Biochemist: What surface does the binder cover on this target, a multidrug transporter from Bacillota? The binder is a nanobody, and numbering runs sequentially along each chain, with no antibody scheme.

The target is: MAEYEFKEKDWKLFRAKIGGWQEAYMEKLLEEYKEILSEDIPASKRFWKLEKKIREDQKNPGVLIDDMRRSTMLVNLYSLIGWQVISLEDLSDFSEDLQKKVAWFTGR

The starting nanobody is: QVQLQESGGGLEQPGGSLRLSCATSGVSVFAADLGWYRQAPGKQRELVATFRNVIKPEYADFVEGRFTISRDNAKNTVYLQMNGLRPEDTAVYYCHARALDLETYEPGEYWGQGTQVTVSS

Structure prediction before any mutation:
């Protein structure tokens, strides 16, 4: 069985932080959307470029996490790092074991 | 137990195409660097294409735009579309993952069994 007991503290932190991380990330996306709307191309092309961008961004964990459970927390954290929604500094309050596992993935 | 299973290899003519598939279990394509290496007889295993930092495709120089790595997240599968095949592409192609083991939650590196690609002259 996986070691989830020490992760309850980490899980509470994750639940407490994920909303703020996603809000900050979506602010960044909103700026990208403004850039698309400001391009010097026909309105229809800006409309459909934006639609495609938003549809693709829904695959990003900084926008949407479909499976938010204790057992998926580490997978979701790896994904958030990989998509550059967060960095290792954002995990400084998490357990040392969790930080080491995430650092392995990013630092090689 | 992490498992990577390749398929789609075979014999092809120069200029032909093949699509390799790597079905994964015990890992998540959302939390892994997945890709392809190859090894020709008497040569060292070399990178062909991989996703770096989960999402960034990286290709070896010898690919020269002929191969495309992709993935289907719903199927936990990574693909290598190989076009413009040449005799020097003949090798065993291996699926490779740097990933979290979903049962143990320990990170690791994993290899598939390999699939033979042969391009005749």
């Amino acid at each position: 069985m996986a070691e989830y007991e020490f992760k309850e503290k980490d899980w509470k932190l994750f639940r407490a932080k994920i909303g703020g991380w996603q809000e900050a990330y979506m602010e960044k996306l909103l700026e990208e959307y403004k850039e698309i709307l400001s391009e010097d191309i026909p309105a229809s092309k800006r409309f459909w470029k934006l639609e495609k961008k938003i549809r693709e961004d829904q695959k990003n964990p900084g926008v949407l996490i479909d499976d938010m459970r204790r057992s998926t927390m580490l997978v979701n954290l790896y994904s958030l790092i990989g998509w550059q929604v967060i960095s290792l500094e954002d995990l400084s309050d998490f357990s040392e074991d969790l930080q080491k596992k995430v650092a392995w993935f990013t630092g090689r | 137990q992490v498992q990577l299973q390749e398929s789609g290899g075979g014999l092809e003519q120069p200029g032909g195409s093949l699509r390799l598939s790597c079905a994964t279990s015990g890992v998540s394509v959302f939390a892994a660097d997945l890709g392809w290496y190859r090894q020709a007889p008497g040569k060292q295993r070399e990178l062909v294409a991989t996703f770096r930092n989960v999402i960034k495709p990286e290709y070896a120089d010898f690919v020269e735009g002929r191969f495309t790595i992709s993935r289907d997240n719903a199927k936990n599968t990574v693909y290598l579309q190989m076009n413009g095949l040449r005799p020097e592409d003949t090798a065993v192609y291996y699926c490779h993952a740097r990933a979290l083991d979903l049962e143990t939650y320990e990170p690791g590196e994993y290899w598939g069994q390999g699939t033979q690609v042969t391009v005749s002259s």

Structural biologist: It is a mostly helical patch, rich in aromatic and aliphatic side chains, with charged residues in adjoining loops. Nothing here is measured: all structures and effects on binding are computed predictions.

Biochemist: How does D33P/V54I/I55G/Y105D compare with the start?

Structural biologist: It is expected to be a weaker binder. The changes span all three CDRs, stripping side-chain bulk from binder positions 55 and 105. Neither design docks reliably, so contacts cannot explain the difference.

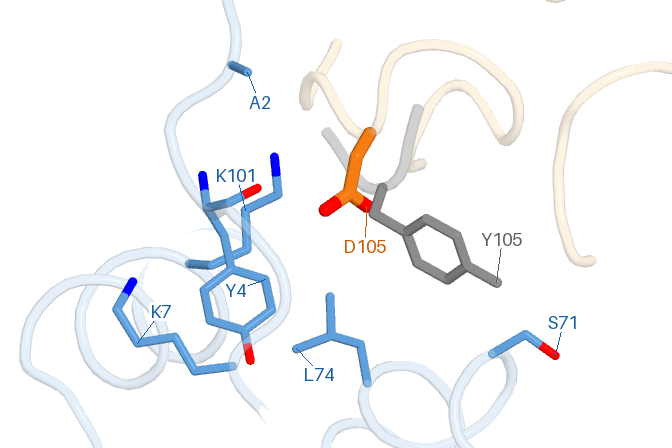
Binder change Y105D, old side chain gray and new orange, with target residues including Tyr4, Leu74 and Lys101 in blue. The close-ups each come from a single predicted structure, whose polar contacts are dashed; the text follows the consensus of the predictions, so the two can differ.

Biochemist: And I55R/L100P/E103S/Y105D?

Structural biologist: Weaker binding is predicted again, so the start remains the incumbent. Three largely hydrophobic side chains in CDR2 and CDR3 give way to charges or proline, but there is no trustworthy placement to interpret.

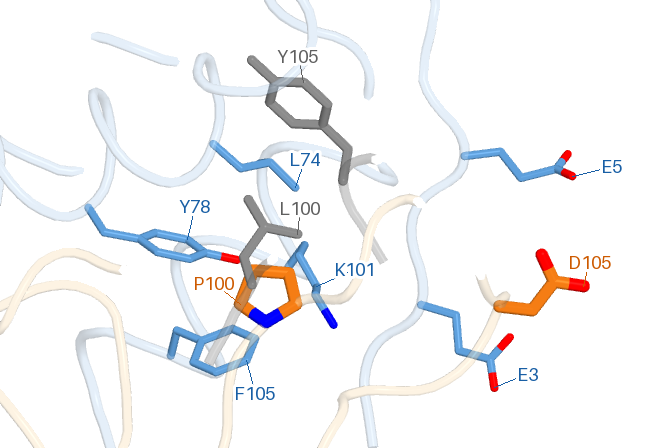
Y105D and L100P with target Leu74, Tyr78 and Lys101, the old binder superposed on the new pose.

Biochemist: What about S28A/V54I/P57I/Y105L?

Structural biologist: This variant is expected to be a far stronger binder and becomes the incumbent. A defined pose emerges: Ile54 in CDR2 rests against target Gly82 and Phe105, and Leu105 in CDR3 against target Tyr4. Binder Ala28 only grazes target Val75, and binder Ile57 makes no consistent contact. The hydrophobic packing plausibly helps, though no change can be credited alone.

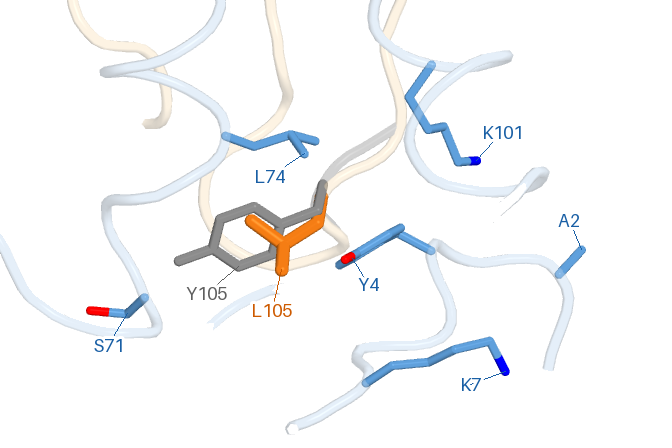
Y105L with target Tyr4, Leu74 and Lys101.

Biochemist: From there, what does D33P/I55R/E103S/L105D do?

Structural biologist: It gives a much weaker predicted binder, with no reliable pose. In the incumbent, binder Asp33, Ile55 and Leu105 lie against target Phe105, Trp83 and Tyr4 respectively, while binder Glu103 has no steady partner. Putting charges where aliphatic groups meet aromatic rings may be costly.

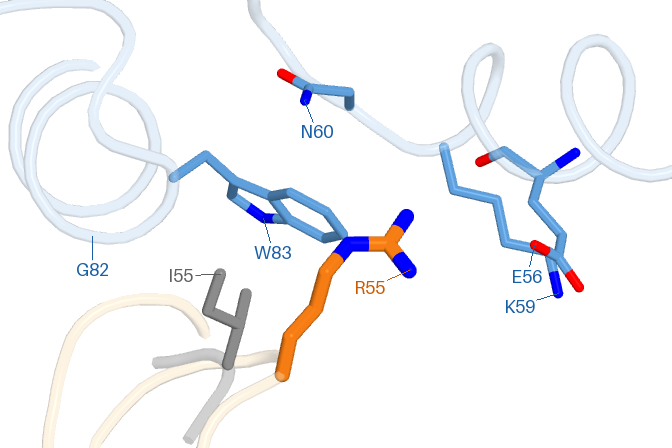
I55R with target Gly82 and Trp83, the variant superposed on the earlier pose.

Biochemist: How about I54N/L105E/E106L?

Structural biologist: Expect a far weaker binder. Two hydrophobic contact residues turn polar, and binder Glu106 loses the charge that pairs it with target Lys101. Any of these could explain why the docking becomes uncertain.

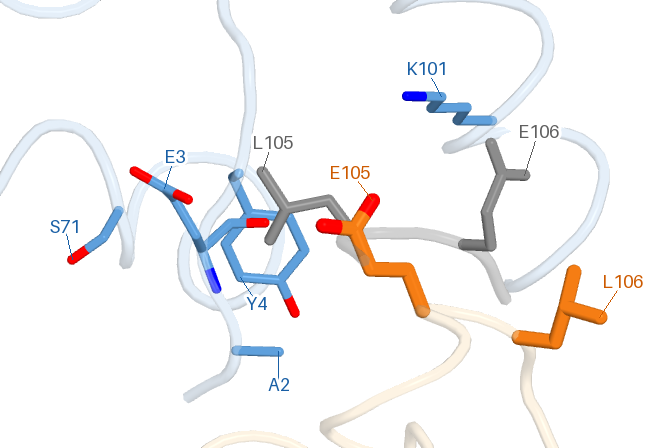
L105E and E106L with target Tyr4 and Lys101.

Biochemist: What happens with F30L/D33Y/L105I?

Structural biologist: Predicted binding falls sharply, and the pose is unresolved. In the incumbent's CDR1, Phe30 covers target Val75 and Ser79. Leucine may cover less, tyrosine at binder position 33 may crowd target Phe105, and isoleucine's branching may fit target Tyr4 poorly.

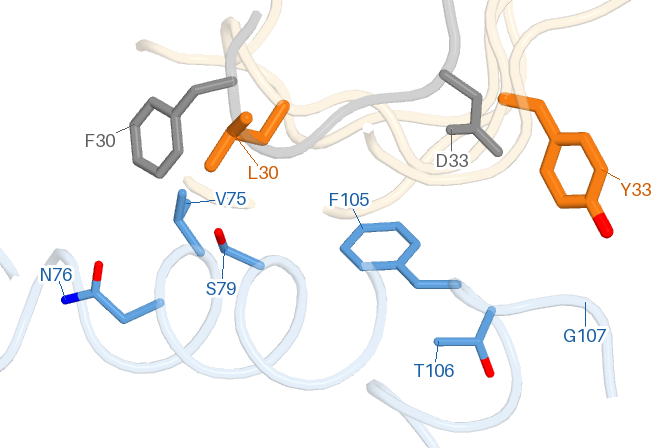
F30L and D33Y with target Val75, Ser79 and Phe105.

Biochemist: And I55D/R98K/L100I?

Structural biologist: This too is expected to be a much weaker binder, with no settled placement. The incumbent's Arg98, in CDR3, hydrogen-bonds to the backbone of target Trp104 and Phe105, while its Leu100 nestles against target Leu74, Val75 and Tyr78. Even conservative changes could upset those fits, and aspartate puts a charge where binder Ile55 meets target Trp83.

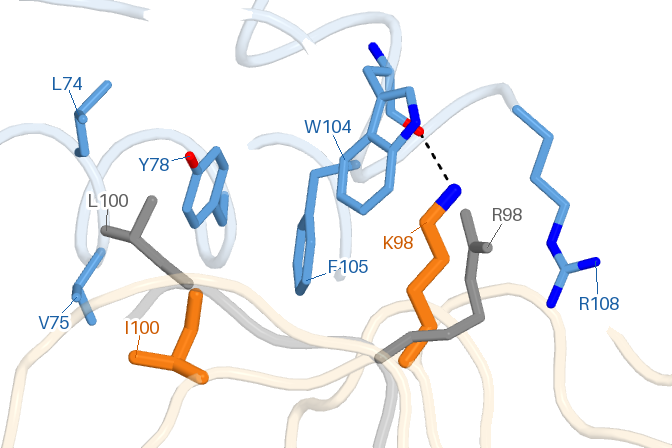
R98K and L100I with target Leu74, Tyr78, Trp104 and Phe105.

Biochemist: What about L34V/R52I/I55V?

Structural biologist: A stronger binder is expected, and all three changes carry forward. Binder Val55 keeps the contact with target Trp83 and adds Gly82. Binder Ile52 brushes target Arg108, where the old arginine has no steady contact, and binder position 34 stays unengaged. Binder Asp33 now forms a salt bridge with target Arg108. Removing a nearby positive charge may help, but that effect is not isolated.

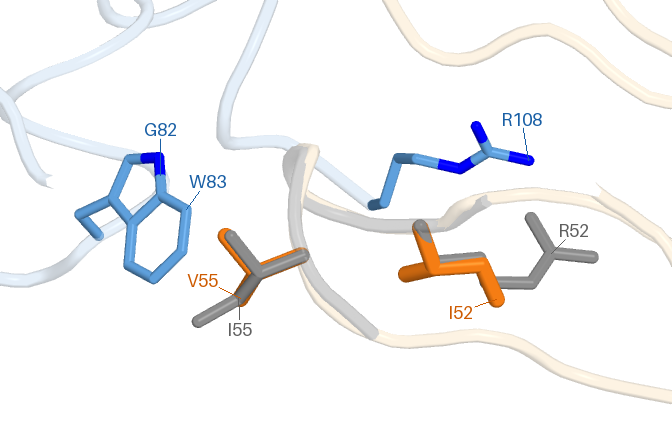
I55V and R52I with target Gly82, Trp83 and Arg108.

Biochemist: On that incumbent, how does D33P/E103D/L105Y/G108S fare?

Structural biologist: It is predicted to bind far more weakly and lacks a dependable pose. Proline cannot keep the bridge to target Arg108. The incumbent's Leu105 now lies against target Glu5, its backbone hydrogen-bonded to target Lys101, and tyrosine may be too bulky there. Binder Glu103 and Gly108 have little contact to lose.

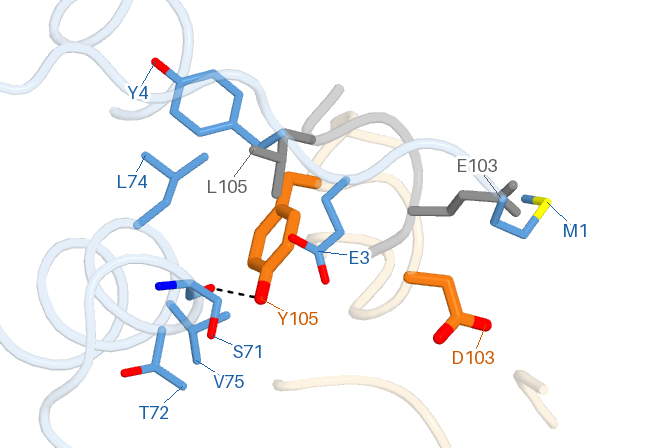
L105Y and E103D with target Tyr4, Ser71 and Leu74.

Biochemist: And A31P/L105Y/P107S/G108Q?

Structural biologist: Much weaker binding is expected, with the docking again unclear. The incumbent's Ala31 touches target Val75, and its Pro107 sits against target Lys101 and Trp104. Adding a proline to CDR1 while removing proline and glycine from CDR3 could reshape both loops, on top of the tyrosine's bulk.

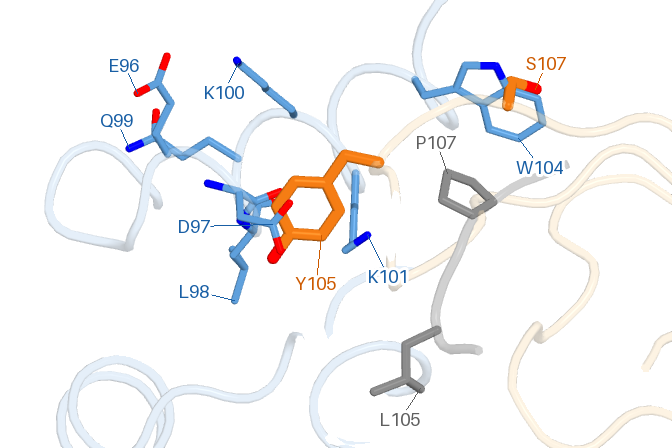
L105Y and P107S with target Lys101 and Trp104, the variant overlaid on the earlier pose.

Biochemist: What does A31M/F51Q/I54M/T104R do?

Structural biologist: It makes a far weaker binder in the predictions, with no clear pose. Long, flexible methionines replace compact groups facing target Val75, Gly82 and Phe105, and may fit badly. Binder Phe51 and Thr104 only skim target Arg108 and Glu5 respectively, though changing them could matter too.

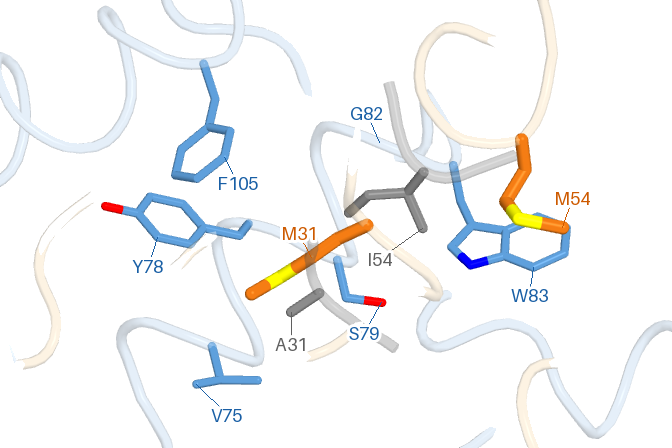
A31M and I54M with target Val75, Gly82 and Phe105.

Biochemist: How about I54P/R98Y/P107Q/G108S?

Structural biologist: The expectation is a much weaker binder. Its placement is uncertain, but the changes may disturb both CDR2's packing on target Gly82 and Phe105 and CDR3's contacts around target Trp104. Tyrosine also cannot reproduce arginine's array of hydrogen-bond donors.

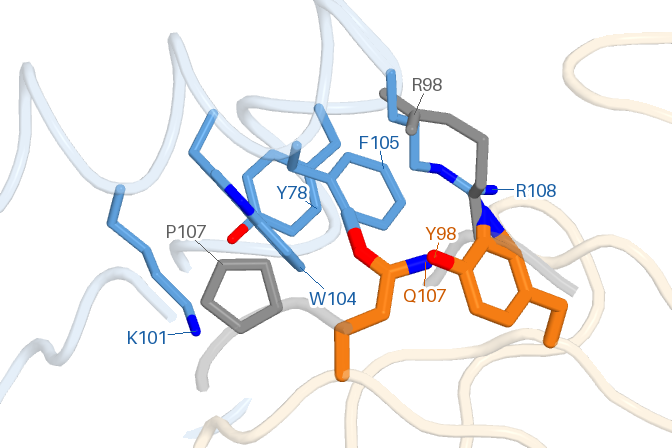
P107Q and R98Y with target Lys101, Trp104 and Phe105.

Biochemist: And A31F/V55L/R98Y?

Structural biologist: Modelled binding is far weaker, and no pose stands out. Binder Arg98 is lost again, while larger side chains replace those meeting target Val75, Gly82 and Trp83. Crowding may compound the loss of hydrogen bonds.

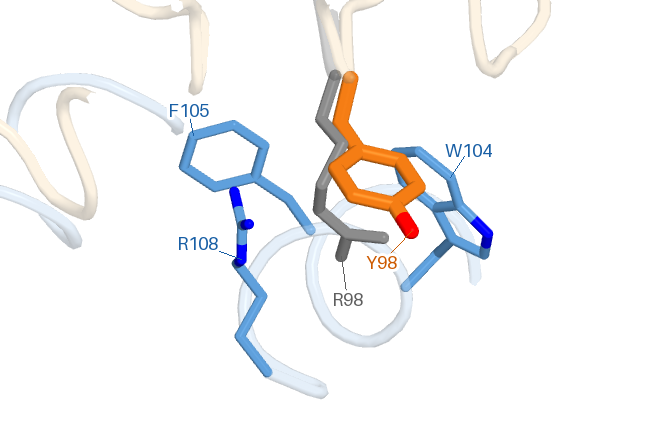
R98Y with target Trp104, Phe105 and Arg108, the variant overlaid on the earlier pose.

Biochemist: What happens with I54V/L105N/P107H?

Structural biologist: It is expected to be a weaker binder, though it still docks. Binder His107 keeps proline's partners, hydrogen-bonds to target Tyr78, and packs against that ring and target Phe105. However, binder Val54 only grazes the surface, Asn105 keeps the backbone hydrogen bond but leaves target Glu5, and binder Glu109 loses target Trp104. The new contacts apparently do not repay the lost packing.

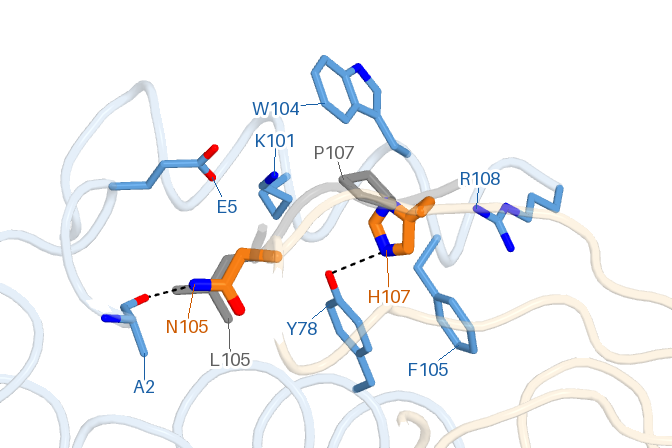
P107H and L105N with target Glu5, Tyr78, Lys101 and Trp104.

Biochemist: How does D33T/R98Y/G108A compare with the incumbent?

Structural biologist: This variant is expected to be a much weaker binder, and it finds no convincing pose. Threonine lacks the charge that pairs binder Asp33 with target Arg108, and tyrosine replaces the arginine that holds the backbone of target Trp104 and Phe105. Losing both polar anchors plausibly explains the drop. Binder Gly108 makes only glancing contact with target Trp104, though alanine could restrict the loop.

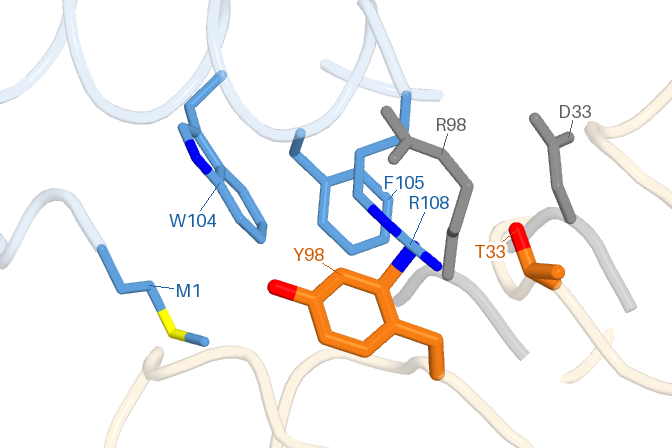
R98Y and D33T with target Trp104, Phe105 and Arg108.

Biochemist: What about I54V/V55I/R98K?

Structural biologist: A far weaker binder is predicted. Binder Lys98 stays beside the like-charged target Arg108 but loses arginine's backbone hydrogen bonds and its packing on target Trp104, which binder Glu109 also leaves. Binder Val54 loses target Phe105, and binder Ile55 loses target Gly82. This suggests the guanidinium group matters, although the CDR2 changes may share the cost.

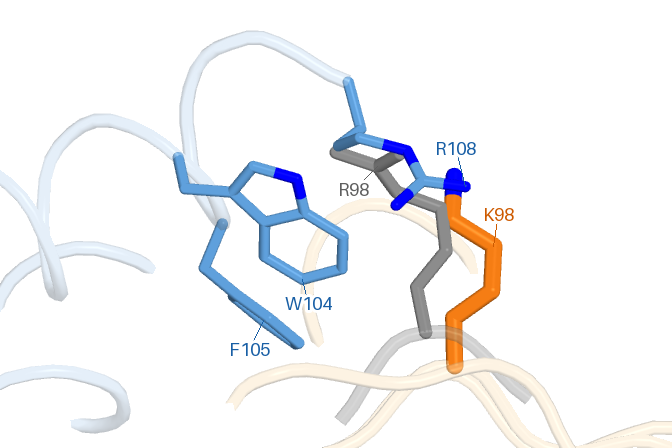
R98K with target Trp104, Phe105 and Arg108.

Biochemist: Which design is best overall?

Structural biologist: The one combining S28A/V54I/P57I/Y105L with L34V/R52I/I55V. It is expected to be a far stronger binder than the start, and its interface is predicted with moderate confidence.

Its sequence is: QVQLQESGGGLEQPGGSLRLSCATSGVAVFAADVGWYRQAPGKQRELVATFINIVKIEYADFVEGRFTISRDNAKNTVYLQMNGLRPEDTAVYYCHARALDLETLEPGEYWGQGTQVTVSS

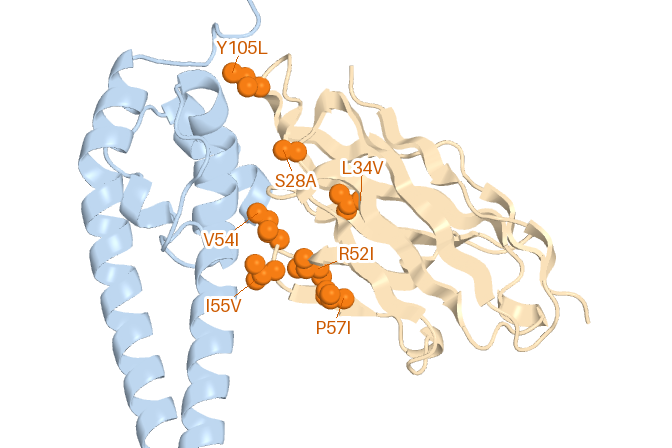
The final complex, target pale blue and binder pale orange, with side chains that differ from the start as orange spheres.

Biochemist: So what does this target want from a binder?

Structural biologist: The predictions favor closely fitted hydrophobic side chains against its helices. In CDR1, that means aromatic Phe30 over target Val75 and Ser79, with small Ala31 beside it. In CDR2, branched Ile54 and Val55 together cover target Gly82, Trp83 and Phe105. In CDR3, Leu100 meets target Leu74, Val75 and Tyr78, Leu105 lies against target Glu5, and Pro107 and Glu109 rest on target Trp104.

They also favor specific polar anchors: binder Arg98 bonding to the backbone of target Trp104 and Phe105, and acidic binder Asp33 and Glu106 pairing with target Arg108 and Lys101 respectively.

They disfavor replacing those anchors, even swapping arginine for lysine, as well as adding bulk at binder position 31, putting polar or charged groups at binder positions 54, 55 or 105, or restoring binder Tyr105. Every variant carries several changes, so these preferences are inferences from combinations.